The binder, an antibody Fv, covered a mostly helical surface on a type II toxin-antitoxin system HicA family toxin from an unclassified Bifidobacterium. One helical stretch near the N-terminus and another later in the chain presented lysines and glutamates alongside leucine, glutamine, histidine and methionine.

Target: MVQRKLLIKQIRKEAKTKGVKFYHRRQGGNHEIYYLNNRMIPIPRHKEIAKHQAEMIMKEVASALERKDTQ

Starting design: VH: QVQLQESGPGLVKPSQTLSLTCSFSGFSFRNILIAIGWIRQPSGKGLEWLAYIDAKDKKNYNPSLKSRLTISKDTSKNQVSLKITSVTAADTAVYFCARSYLDKPLYWGQGTLVTVSS VL: DIQMTQSTSSLSASVGDRVTITCRASQRIGNELAWYQQKPGKAVKLLIYYASFLRSGVPSRFSGSGSGTDYTLTISSLQQEDFATYFCQQFYSTVWTFGQGTKLEIK

All structures and binding outcomes here were computed rather than measured. Binder residues carry H: or L: for the heavy or light chain and are numbered sequentially along each, while unprefixed residues belong to the target. Each candidate was made from, and compared with, the best design so far, called the template.

The L:E32D candidate was predicted to bind the target better than the starting design. This CDR-L1 position rested against K51 with either side chain, so the shorter acid may simply have fitted better beside the lysine. Elsewhere, H:L102 came against V2 and L:F91 against K51, while H:R99 and H:L106 let go of Q71. This candidate became the template.

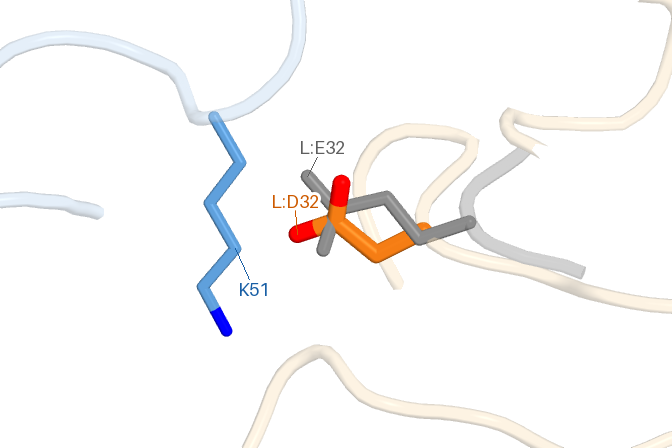
L:E32D is shown beside K51, with the old side chain in gray, the new one in orange and the target's residue in blue. The close-ups each come from a single predicted structure, whose polar contacts are dashed; a bond that most other predictions lack is treated as absent in the text.

Consider H:D103G: relative to the template, predicted affinity was sharply lowered. The CDR-H3 aspartate had lain against K51 and formed a salt bridge with it, and with glycine the binder could not be placed reliably. Losing the charge pair was the likely cause, though glycine may also have loosened the loop. The aspartate stayed.

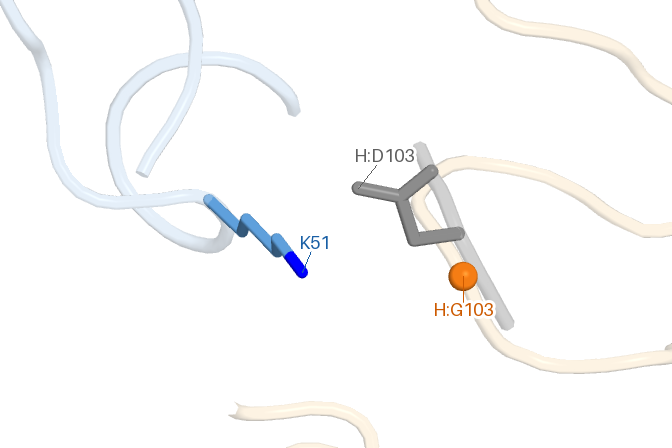
H:D103G is shown with K51, the candidate laid onto the template's pose.

H:N31L was a predicted loss for binding. The CDR-H1 asparagine had sat against Q10, and the leucine candidate had no dependable binding mode. Leucine is similar in size but nonpolar, which may have suited the glutamine's surroundings less well. The mutation was dropped.

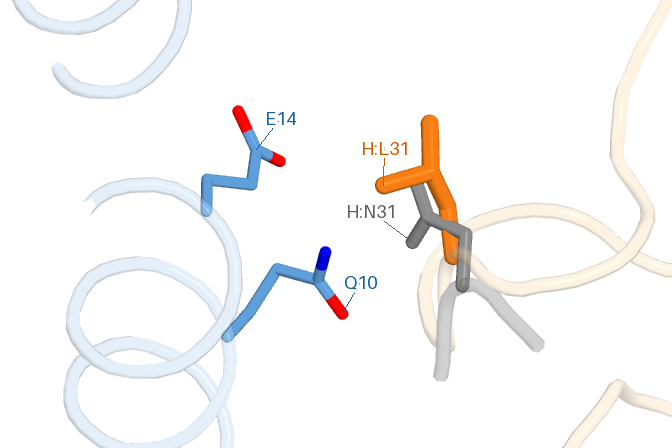
H:N31L is shown with Q10 and E14.

The change L:Y92Q left the binder's modelled hold neither tighter nor looser. The CDR-L3 tyrosine had only grazed K51, whereas the glutamine residue made a backbone hydrogen bond to it. Such a bond needs no particular side chain, and the ring seemed to have contributed little. The template was kept.

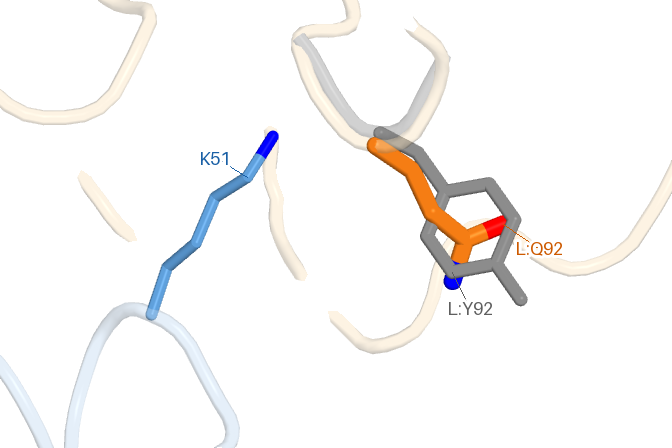
L:Y92Q is shown with K51.

With L:F91I in place, the binder was predicted to fall far short of the template. This CDR-L3 phenylalanine had both leaned on K51 and made a backbone hydrogen bond to it, and isoleucine left the complex without a trustworthy arrangement. In this template, the flat ring may have supplied packing that a branched side chain could not. The phenylalanine was retained.

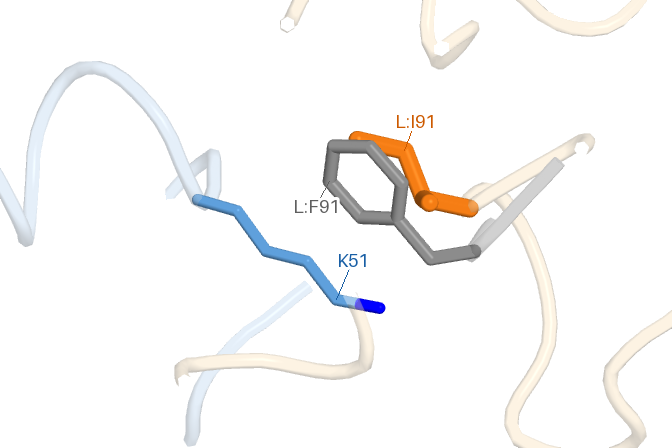
L:F91I is shown with K51, the candidate laid onto the template's pose.

The call for H:Y101G was that computed binding went steeply down. The CDR-H3 tyrosine had pressed against E55, and without it the binder's placement became uncertain. Glycine removes the whole side chain and frees the backbone, either of which could have unsettled this loop. The mutation was not carried forward.

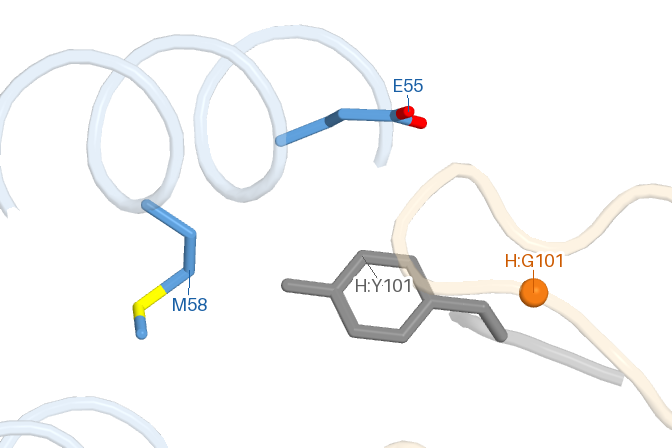
H:Y101G is shown with E55 and M58, the candidate laid onto the template's pose.

As for the L:D32W candidate, it was predicted to bind the target far worse. The CDR-L1 aspartate had nestled against K51, and no convincing complex emerged with tryptophan. A bulky neutral ring probably crowded the lysine while removing a favorable charge nearby. The template stood.

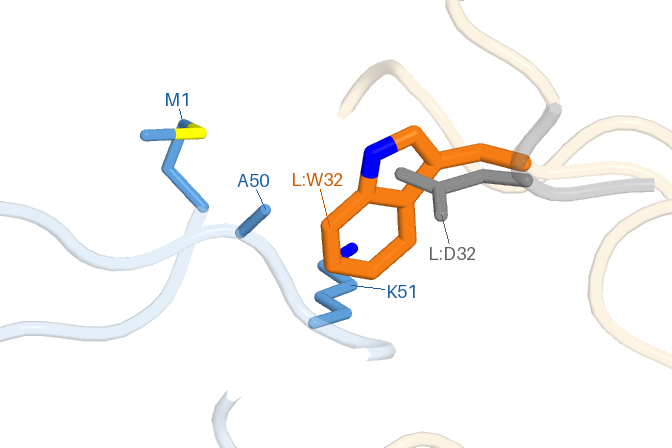
L:D32W is shown with M1, A50 and K51, the candidate laid onto the template's pose.

Consider L:Y49E, which greatly raised predicted affinity relative to the template. This framework tyrosine had contacted E55 and hydrogen-bonded to K59 in the starting design, but only brushed them in the template. The glutamate sat close to E55, a pairing of like charges that would normally be unfavorable, so the local contacts did not explain the gain. Elsewhere, H:R99 and L:R55 gained hydrogen bonds to the terminal Q71 and H:L106 settled against it, while H:L102 lost its packing with V2, as did H:D103 and L:F91 with K51. The binder may have shifted as a whole. This candidate became the template.

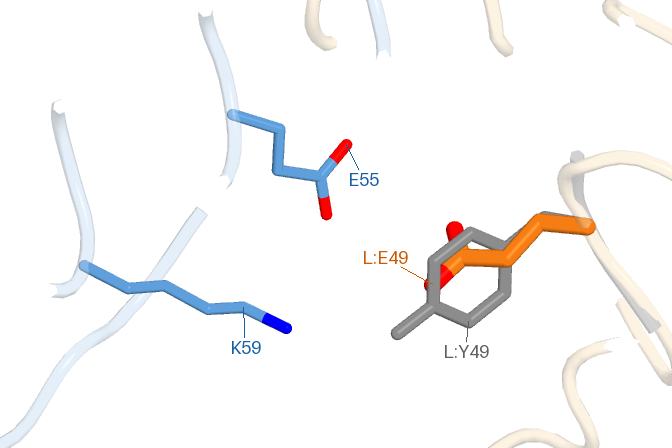
L:Y49E is shown with E55 and K59.

L:Y50H was a large loss for predicted binding. The CDR-L2 tyrosine had lain across K51, H52 and E55, hydrogen-bonding to E55 and to the backbone of K51. The histidine candidate found no reliable position, plausibly because its smaller ring could neither cover that stretch of helix nor reach the same partners. The tyrosine stayed.

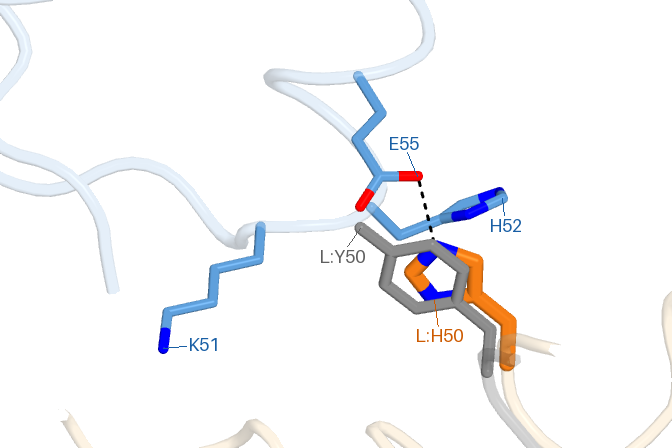
L:Y50H is shown with K51, H52 and E55.

The change H:K56E made the binder's modelled hold on the target tighter. The CDR-H2 lysine had been close to another positive charge, K9, and the glutamate formed a salt bridge with that residue. Turning repulsion into attraction probably accounted for the gain, which came even though H:L106 slipped off Q71. This candidate became the template.

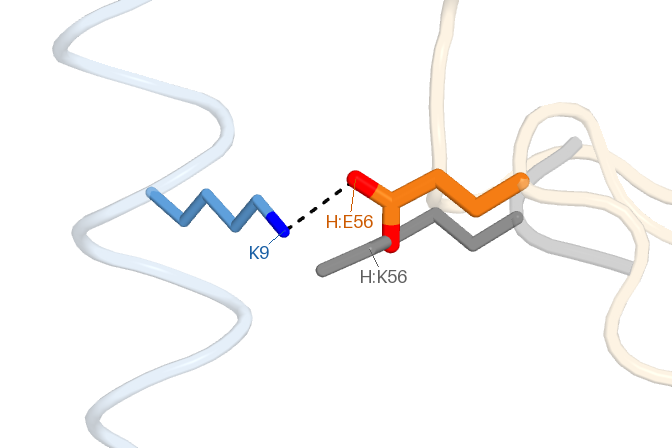
H:K56E is shown with K9.

With H:I32S in place, the binder was expected to underperform the template by a wide margin. The CDR-H1 isoleucine had fitted among L6, K9, Q10 and K13, with a backbone hydrogen bond to Q10. With serine, the docking was no longer credible. A small polar group presumably could not replace the nonpolar contact with leucine and the carbon stems of the other residues. The mutation was dropped.

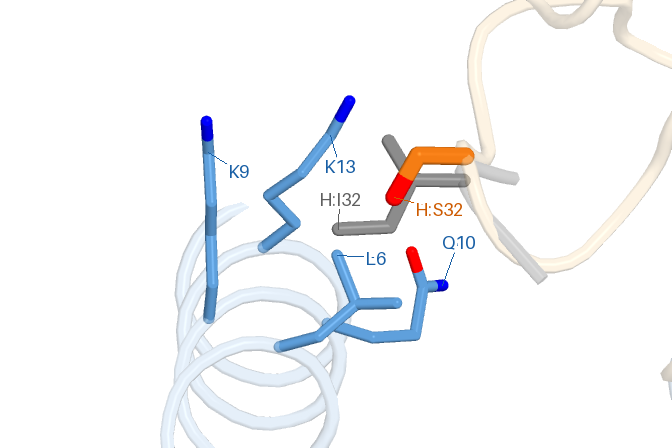
H:I32S is shown with L6, K9, Q10 and K13, the candidate laid onto the template's pose.

For H:Y101N, the call was that predicted binding was far down. Where the CDR-H3 tyrosine had rested on E55, asparagine gave no well-defined complex. Since asparagine lacks glycine's unusual flexibility, the missing ring now seemed the likelier explanation for both losses. The template was unchanged.

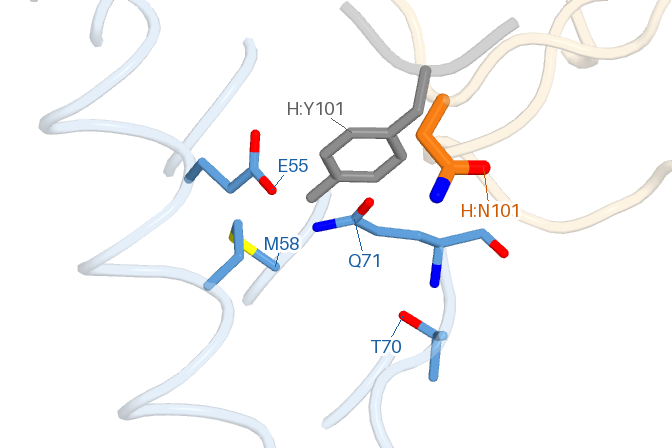
H:Y101N is shown with E55, M58, T70 and Q71, the candidate laid onto the template's pose.

The L:F91I candidate, made this time on the template that also carried L:Y49E + H:K56E, was predicted to bind about the same. Phenylalanine and isoleucine both made the backbone hydrogen bond to K51. L:Y92 gained a backbone hydrogen bond to K51 and H:L106 returned to Q71, while L:Y50 lost its bond to the K51 backbone. The phenylalanine ring no longer leaned on K51 in this template, which may be why a previously costly mutation was tolerated. It was not adopted.

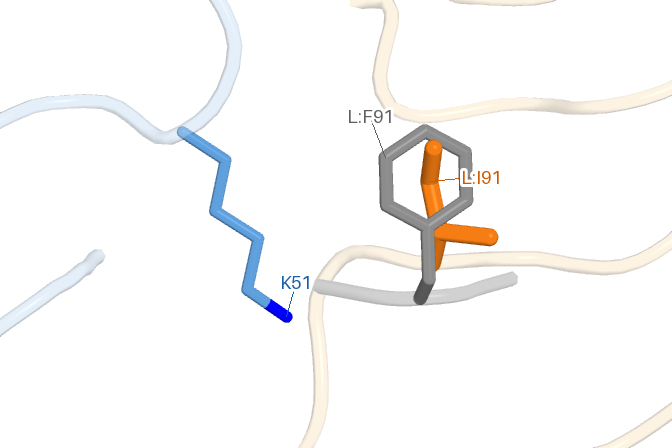
L:F91I is shown with K51.

Consider H:E56D: computed affinity was neither raised nor lowered. The shorter acid preserved the salt bridge from CDR-H2 to K9, suggesting that charge mattered more than reach here. The template kept its glutamate.

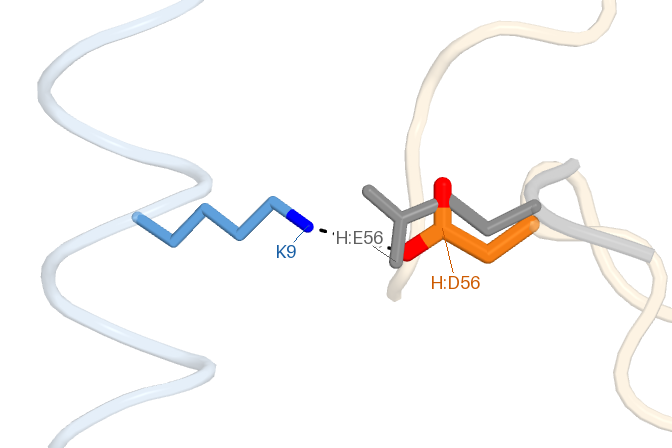
H:E56D is shown with K9.

H:Y107Q was predicted to be binding-neutral. The tyrosine, at the end of CDR-H3, had no consistent contact with the target, and the glutamine only skimmed Q71. L:D32 gained packing against K51 and L:Y92 a backbone hydrogen bond to it, with no evident benefit. The position seemed peripheral, and the template stood.

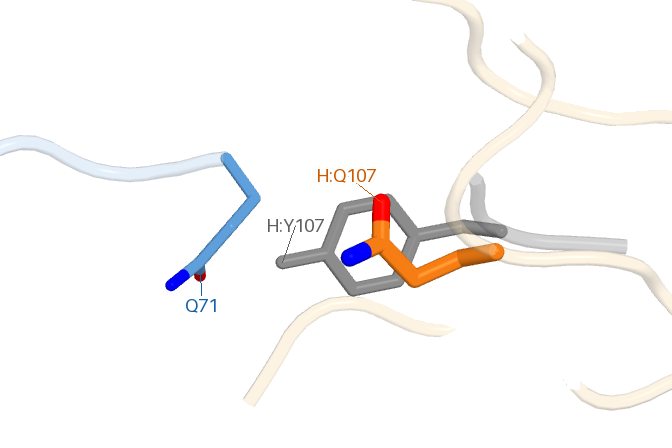
H:Y107Q is shown with Q71.

The change L:R55Q made the expected hold neither tighter nor looser. The CDR-L2 arginine's earlier bond to Q71 had not persisted in this template, and the glutamine had no lasting target contact either, which probably explained the indifference. L:S93 picked up a backbone hydrogen bond to K51. The arginine was retained.

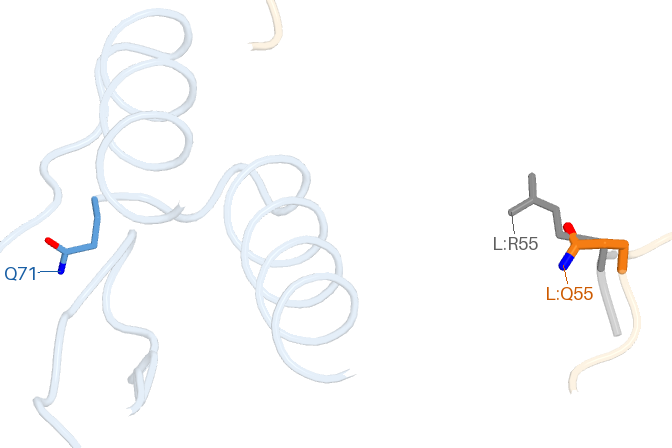
L:R55Q is shown with Q71.

With L:F53V in place, the binder was predicted to match the template. The CDR-L2 phenylalanine had lain against the target's H52, which valine scarcely reached. Meanwhile H:Y101 gained a hydrogen bond to the T70 backbone and H:L106 met Q71. Either the ring contact was worth little or these additions offset its loss. The template was kept.

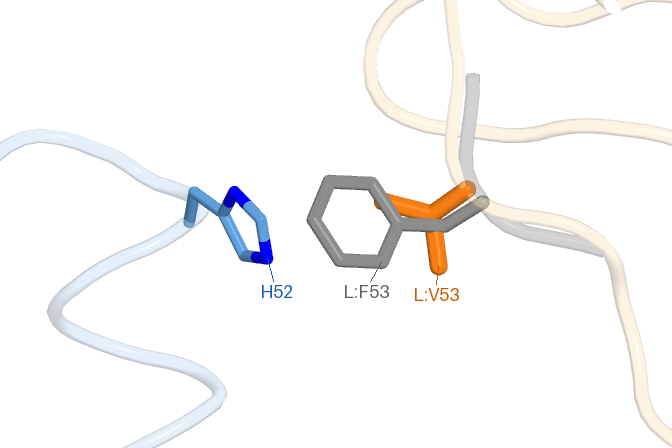
L:F53V is shown with the target's H52.

The call for H:Y101F was that modelled binding stayed flat. Phenylalanine rested on E55 as tyrosine had, and neighboring H:L102 gained contact with K51. Set beside glycine and asparagine, this suggested that the position depended on its aromatic ring and could spare the hydroxyl. The mutation was not carried forward.

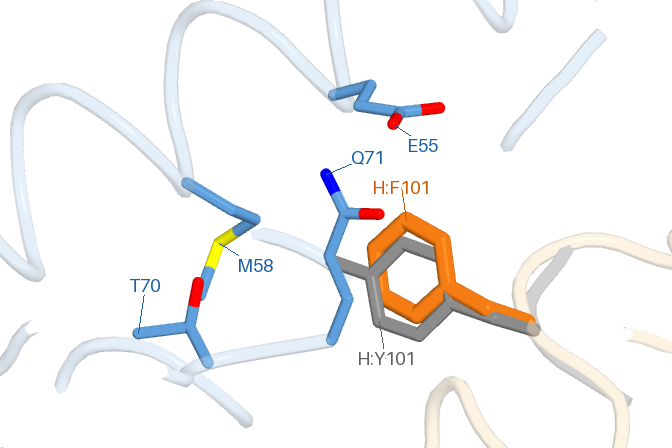
H:Y101F is shown with E55, M58, T70 and Q71.

The best design in the series was L:E32D + L:Y49E + H:K56E. It had a confidently modelled interface and was predicted to bind far better than the starting design.

Final design: VH: QVQLQESGPGLVKPSQTLSLTCSFSGFSFRNILIAIGWIRQPSGKGLEWLAYIDAEDKKNYNPSLKSRLTISKDTSKNQVSLKITSVTAADTAVYFCARSYLDKPLYWGQGTLVTVSS VL: DIQMTQSTSSLSASVGDRVTITCRASQRIGNDLAWYQQKPGKAVKLLIEYASFLRSGVPSRFSGSGSGTDYTLTISSLQQEDFATYFCQQFYSTVWTFGQGTKLEIK

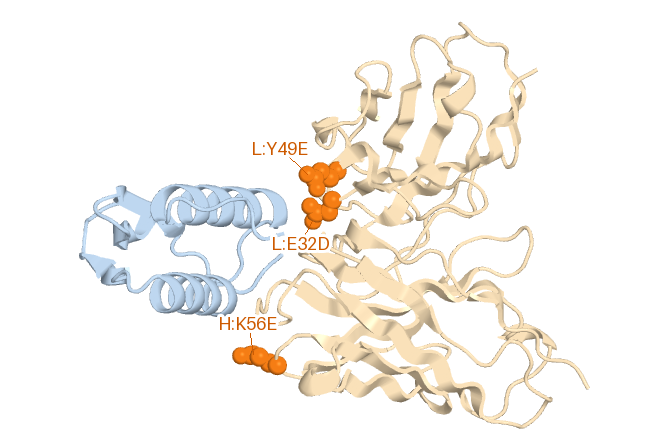
The whole final complex is shown with the target in pale blue, the binder in pale orange and the side chains of L:E32D + L:Y49E + H:K56E as orange spheres.

The predictions favored a binder that met the target's lysines with acids and covered its helices with well-fitted nonpolar or aromatic side chains. On the N-terminal helix, that meant isoleucine at H:32 against L6, K9, Q10 and K13, polar asparagine over leucine at H:31, and either glutamate or aspartate at H:56 opposite K9. On the later helix, it meant aspartate at H:103 and L:32 for K51, tyrosine at L:50 across K51, H52 and E55, and tyrosine or phenylalanine at H:101 against E55. Glutamate was strongly preferred to tyrosine at L:49, although its own contacts did not show why. The salt bridge from H:K104 to E55 and the packing of H:L33 and H:L102 also belonged to the interface, but these positions were never varied.

The substitutions tried at L:53, L:55, L:92 and H:107 were tolerated, while isoleucine at L:91 depended on the surrounding design. The predictions argued against a positive charge facing K9, a bulky ring at L:32, removing the acid at H:103, and trading the packing side chains at H:32, H:101 or L:50 for small or more polar ones.